# Designing a minibinder against CheW from Azospirillum agricola

The target is the chemotaxis protein CheW from Azospirillum agricola, and the sequence used may be just one domain of it. CheW proteins couple bacterial chemoreceptors to the kinase CheA. The site has two parts, a helical stretch near the N-terminus and a patch of strands and nearby residues, both mixing nonpolar and charged side chains.

Target sequence: MSGDRPSDSGHPDSETAAARSALRAMRDAFDRSFALPRQSPAAQTEEFAAIRLGAEPYALALRDLARLEAARPVVPLPGGRAGLLGVAGIGGRLVPVFGLAALLGLERMPDAPRWFALAGRDDGREEPLAFAFDRFDGHVAVAREALDEAGSAGPRPHVRQVLRRDGEPPRLVIDLPRLAAALRATAQDTRKA

The starting binder has 63 residues and three helices: NEESEEIKEVRFNIRLSFYRLKKRPNLSPEVKEALEKLLEEIEKMSTEEAREIEEEFEEEFIQ

Predicted starting complex, target first:
């Protein structure tokens, strides 16, 4: 009696329909929200992409990200800037790709990175940069009390906070804007040479 | 698993786009609840279907 489902009949009508219903409900709720007065600030939370460099846990703040993408082939460039892996085609552009582990002074990872974090804006104000890392562990939202400032005495360069959750190893929050700004300044100087 | 990673990519980028929308005034808890439902449904899809939904989300909210 279970032979009525051929392998190519994985047609997703009910699951796709539920998602489209959720999207319509979201649109309706969004439109209704414009009729409401401005709300007072809610309890403060901060949101992150939980990532890994090798096996080590790090985090990138959502406020610092333009997009997250699974890695694509990287074309190496000669001339070896510190941390530069090469360029990748992203959104119809060639985007420089830097290894986050290398930028943080960690040992070079033997495997190709599996993820790119994109920094920059599509509005043309800043050229996009990609930061390569090894694993994406998902989305995390925490109260500000879960964050400690790393300061100048932090455990690694370019770490601005430590994210602590009960029962888990701490995650080091990378100061991605500072890294991006430094790299963009260096790329500008190189292009003028 | 490349398909599992692409679903994670889609779900996270919808959250990221919503995060930017969330900076706009007057987003209600109802909108946040609808987002969580959308992301839950995307988890059940193929990569191709999930990218179609991502495109629809972008058209509805971001353009």
């Amino acid at each position: 009696m279970s032979g009525d489902r051929p392998s190519d009949s994985g047609h997703p009508d009910s699951e796709t329909a539920a998602a489209r219903s959720a999207l319509r409900a979201m649109r309706d709720a969004f439109d209704r929200s414009f009729a409401l007065p401005r709300q007072s600030p809610a309890a403060q939370t901060e949101e992150f992409a939980a990532i890994r460099l090798g096996a080590e846990p790090y985090a990138l703040a959502l406020r610092d990200l333009a997009r997250l993408e699974a890695a694509r082939p990287v074309v190496p460039l000669p001339g070896g800037r510190a941390g530069l892996l090469g360029v990748a085609g992203i959104g119809g552009r060639l985007v420089p790709v830097f290894g986050l582990a290398a930028l943080l002074g960690l040992e070079r990872m033997p495997d190709a990175p599996r993820w790119f974090a994109l920094a920059g804006r599509d509005d043309g104000r800043e050229e996009p940069l990609a930061f390569a890392f090894d694993r994406f562990d998902g989305h995390v939202a925490v109260a500000r009390e879960a964050l400690d400032e790393a300061g100048s005495a932090g455990p690694r360069p370019h770490v601005r906070q430590v994210l602590r959750r009960d029962g888990e190893p701490p995650r080091l929050v990378i100061d991605l804007p500072r890294l991006a700004a430094a790299l963009r300044a260096t790329a500008q100087d190189t292009r003028k040479a | 698993n490349e398909e599992s990673e692409e679903i994670k990519e889609v779900r996270f980028n919808i959250r990221l786009s919503f995060y930017r929308l969330k900076k706009r005034p007057n987003l209600s808890p109802e909108v946040k609840e609808a987002l969580e439902k959308l992301l839950e449904e995307i988890e059940k899809m193929s990569t191709e279907e999930a990218r179609e939904i991502e495109e629809e989300f972008e058209e509805e909210f971001i353009q």

All structures and changes in binding described here are computed, and none has been checked by measurement. Each variant is made from the baseline, meaning the best design so far, and compared with it.

## Along the target's helical stretch

If M45L and E49G are made, the binder is predicted to bind the target better. In the loop before binder helix 3, M45 only grazes target E15, T16 and A19, whereas leucine settles against E15 and T16. Glycine at 49, in helix 3, gives up the glutamate's contact with target P12. Nearby, binder S46 gains hydrogen bonds to target E15. A closer fit at this end of the helix may explain the gain, though neither mutation can be credited alone. Both carry forward into the new baseline.

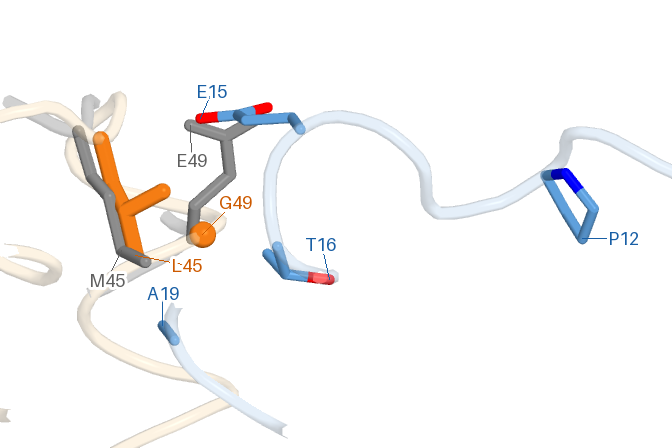
M45L and E49G near target P12, E15, T16 and A19, with old side chains in gray, new ones in orange and target residues in blue. Throughout, dashed lines are the polar contacts of just the one model drawn; some don't hold up in repeat predictions, and the text doesn't count them.

Predicted binding with R24M and A34I worsens. Binder loop residue R24 lies against target F34, and methionine finds no lasting contact. In helix 2, isoleucine keeps the alanine's contact with target M26 and also reaches A22 and A25, while binder F18 loses M26. The branched side chain may crowd this spot, or the loop contact may be missed.

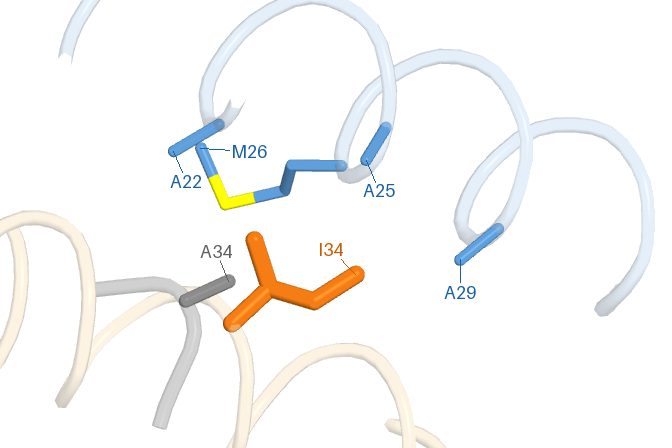
A34I beside target A22, A25, M26 and A29.

Computed affinity after E56W and F57W stands below that of the baseline. In helix 3, W56 lies across target R20, L23 and R24 but cannot form the glutamate's salt bridge to R20. W57 meets target L23 and M26, just as the phenylalanine does. Two adjacent tryptophans may be too bulky for this face.

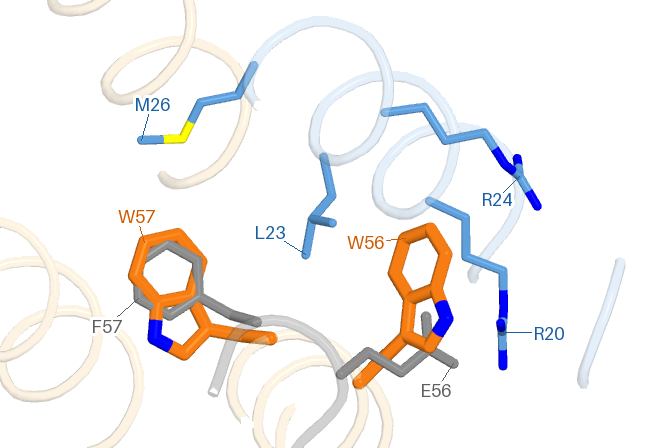
E56W and F57W with target R20, L23, R24 and M26.

With N26L and F61V, the binder is expected to bind less well. Binder loop residue N26 hydrogen-bonds to the backbone of target Q39, while leucine makes no steady contact. Near the end of helix 3, F61 covers target L23, M26, R27 and F30, but valine only brushes L23. Uncovering this largely nonpolar surface is a likely cost.

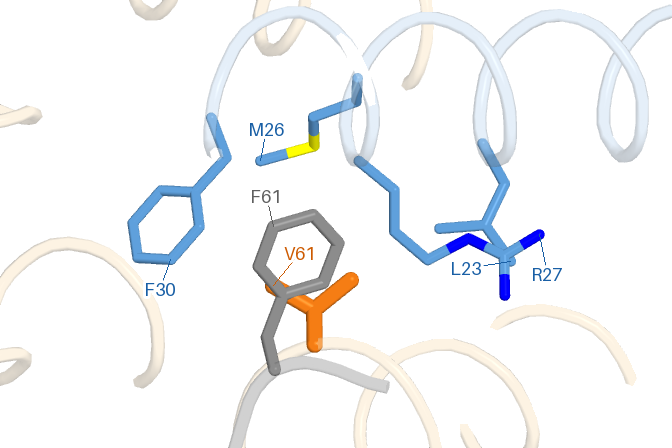
F61V facing target L23, M26, R27 and F30.

Modelled binding with A34G and F61K worsens sharply. Glycine in binder helix 2 all but loses target M26, and it tends to destabilize helices. Lysine at 61 holds none of the phenylalanine's contacts. Both mutations strip nonpolar cover from target M26, which plausibly accounts for the large drop.

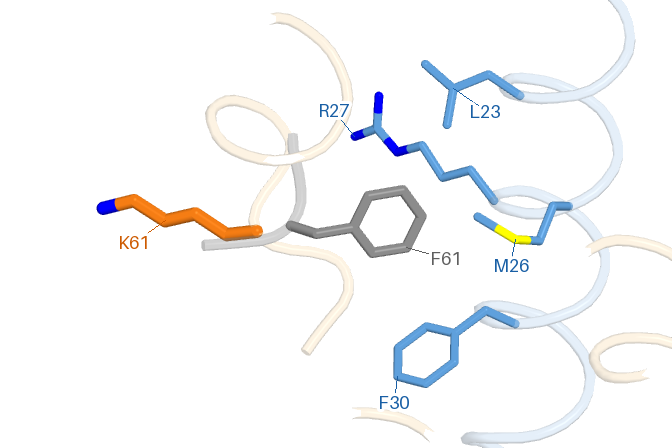
F61K facing target L23, M26, R27 and F30.

## Helix 1 at the strand patch, helix 2 at the helical stretch

Predicted affinity after E9A and Y19H stands above that of the baseline. Both positions are in binder helix 1. E9 touches target W115 and hydrogen-bonds to the backbone of A70, but it also sits against the like-charged E69. Alanine only skims this area. Y19 contacts target E47, L62 and R63, and histidine keeps just L62. Relief of charge repulsion may outweigh the lost contacts, although the histidine's share is unknown. Both mutations join the baseline.

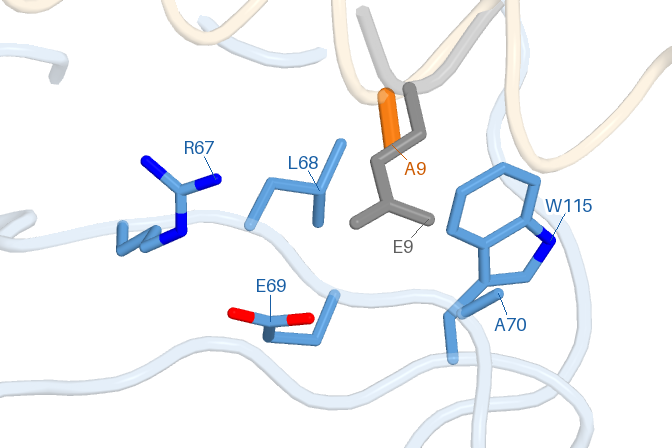
E9A near target R67, L68, E69, A70 and W115.

If N26H and L35R are made, the binder is predicted to bind far worse. In this baseline, binder N26 rests on target R38, a contact histidine does not hold. L35 in helix 2 leans on target M26. Arginine instead forms a salt bridge with target D31, close to the positive R27, and the binder shifts position. A charge seems poorly suited to this nonpolar spot, even with a partner in reach.

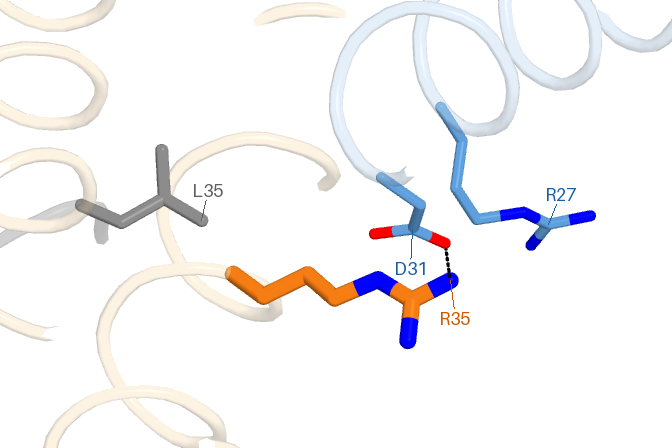
L35R near target R27 and D31, with the old binder overlaid on the new pose.

Computed binding with L16I and L35F worsens. In binder helix 1, isoleucine keeps the leucine's contacts with target L62, L65 and R67 but loses A66. F35 still meets target M26, while binder F18 loses target F30 and binder P25 loses target S33 and F34. The larger ring may unsettle this neighboring packing, but this variant cannot separate the two mutations.

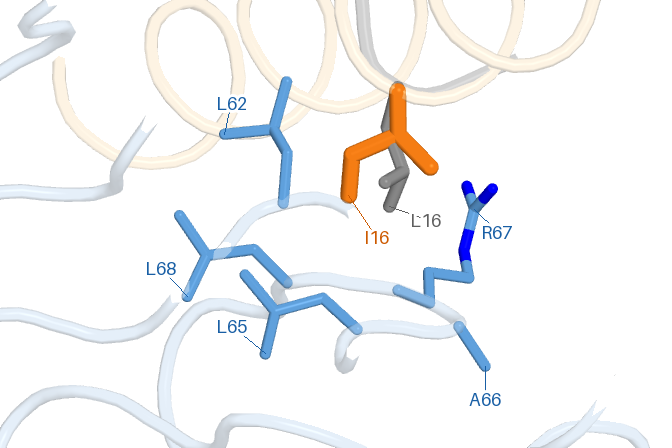
L16I among target L62, L65, A66, R67 and L68.

Expected affinity after N13Q and E30V falls below that of the baseline. In binder helix 1, the longer glutamine retains the hydrogen bond to the backbone of target L68 and the contact with R67, but no longer nestles against L68. In helix 2, valine forfeits the salt bridge to target R32 and hardly reaches A29. Either loss could contribute.

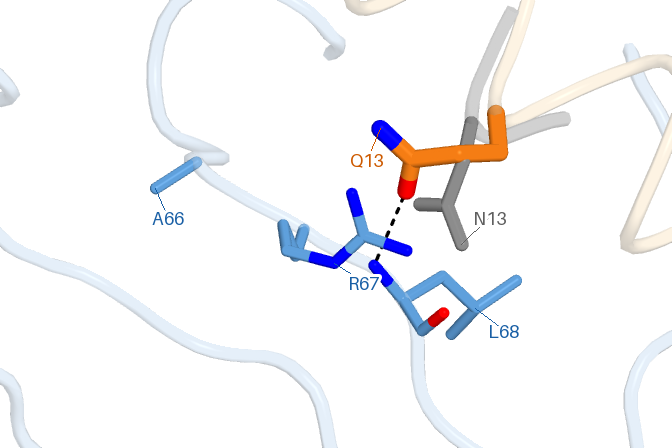
N13Q beside target A66, R67 and L68.

## Around target R20, L62 and F34

If L16I and E52Q are made, the binder is predicted to bind about equally well. Here binder I16 keeps target L65, A66 and R67 and loses L62. In helix 3, neutral glutamine gives up the salt bridge to target R20, which binder E56 also serves. Isoleucine thus looks tolerable at 16, suggesting that L35F is the costlier half of the earlier pair. The baseline is unchanged.

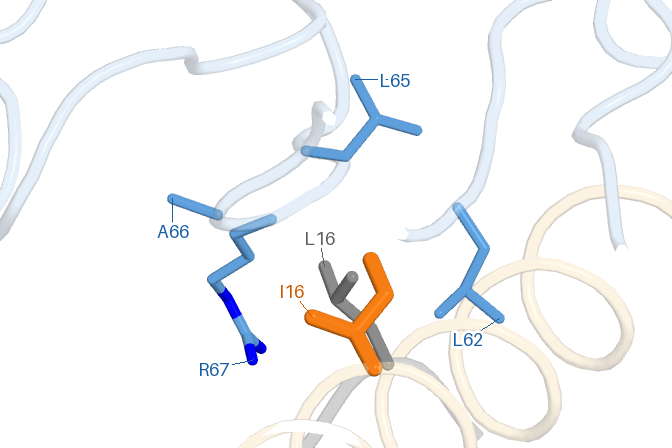
L16I among target L62, L65, A66 and R67.

Modelled binding with K23E and I53M holds. Binder loop residue K23 lies on target F34, and glutamate does not. In helix 3, the longer methionine keeps target T16 and A19 and extends to R20 and L23. Meanwhile, binder F18, L21 and P25 lose target F30, and binder V31 gains it. Gains and losses may cancel, and neither mutation is kept.

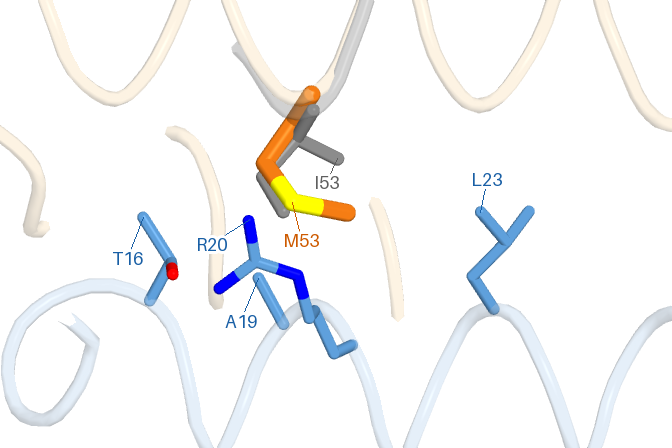
I53M along target T16, A19, R20 and L23.

Predicted affinity after H19K and N26Y stands below that of the baseline. Binder K19 keeps target L62 and adds contact with R63, including a hydrogen bond to its backbone. Y26 trades target R38 for a backbone hydrogen bond to S33, and binder P25 loses target F30 and S33. The contacts do not settle the cause. Every replacement of binder N26 accompanies a predicted decline, but each comes with a second mutation.

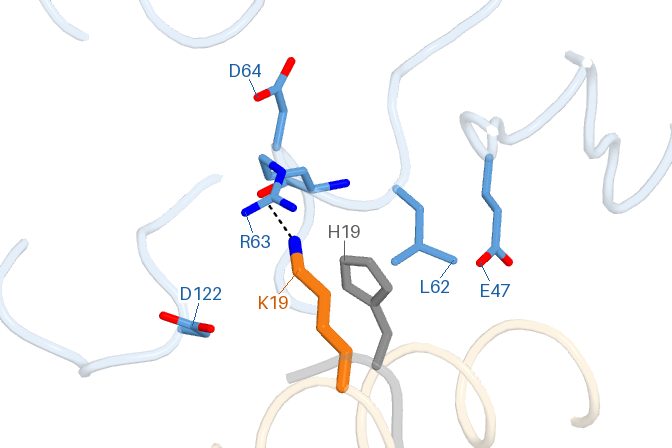
H19K near target E47, L62, R63, D64 and D122.

## The nonpolar patches and their rims

If F12P and L38A are made, the binder is expected to bind far worse, and no reliable pose emerges. In the baseline, F12 of binder helix 1 sits among target A49, L62, L65, L68, F136 and H139, while L38 of helix 2 rests on target A22 and L23. Proline removes the ring and tends to break helices, and alanine has a much shorter reach. The pair probably undermines both parts of the interface at once.

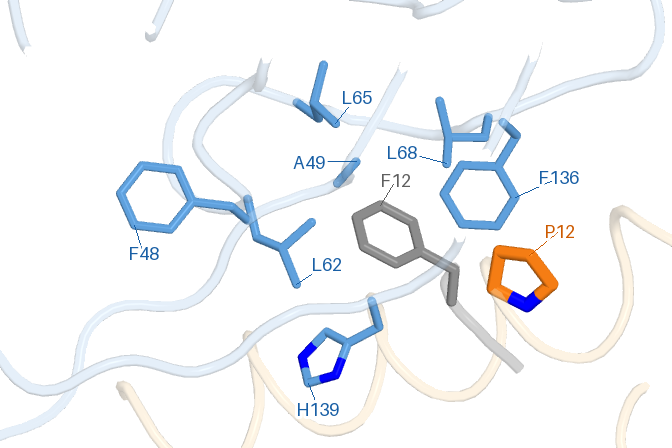
F12P with target F48, A49, L62, L65, L68, F136 and H139.

Computed binding with R15K and E60W worsens greatly. In binder helix 1, lysine keeps the arginine's contact with target H139 and adds a hydrogen bond. In helix 3, tryptophan lies against target R27, but the backbone hydrogen bond to it disappears, and binder F18 loses target F30. An acid may suit the neighborhood of that arginine better, though these modest changes do not explain so large a drop.

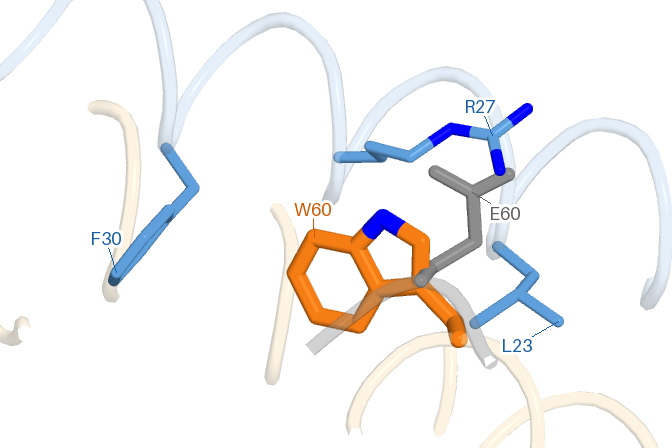
E60W near target L23, R27 and F30.

Predicted affinity after K8T and E56M stands level with that of the baseline. In binder helix 1, threonine keeps target F136 and adds W115. Methionine at 56 exchanges the salt bridge to target R20 for nonpolar contact with R20 and L23. That bridge appears dispensable here, which points to bulk as the likelier problem with the earlier tryptophan pair. Neither mutation carries forward.

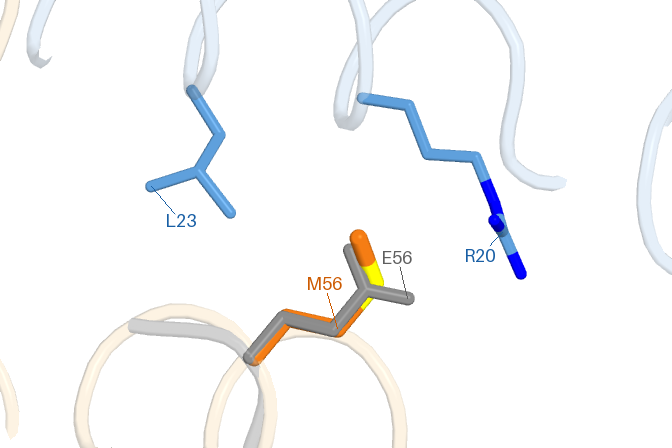
E56M beside target R20 and L23.

## What the target favors

The best design carries E9A, Y19H, M45L and E49G, and it is predicted to bind far better than the start, with a confidently modelled interface.

Final sequence: NEESEEIKAVRFNIRLSFHRLKKRPNLSPEVKEALEKLLEEIEKLSTEGAREIEEEFEEEFIQ

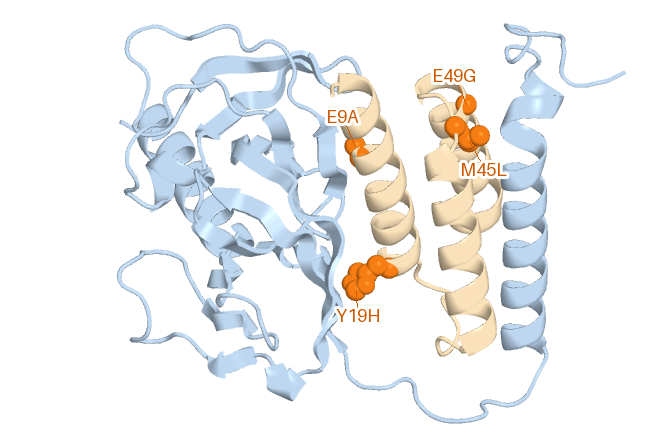
The final complex, with the target in pale blue, the binder in pale orange and side chains that differ from the start as orange spheres.

The predictions favor nonpolar cover on both parts of the site. At the strand patch, that means phenylalanine at binder 12 and leucine or isoleucine at 16. Around target L23, M26 and F30, it means phenylalanine at binder 57 and 61, leucine at 35 and 38, and a small alanine at 34. Near target E15 and T16, the favored pair is leucine at binder 45 with glycine at 49.

At the rim, the predictions favor alanine at binder 9, beside target E69, together with histidine at 19. They also support keeping binder N13, R15, R24, N26, E30 and E60. Either acid facing target R20, binder E52 or E56, appears replaceable, though they are never changed together.

The things to avoid are charged side chains at binder 35 and 61, a small one at 61, proline in helix 1, and bulkier rings at 35, 57 and 60. Because mutations come in pairs, each of these preferences is an inference.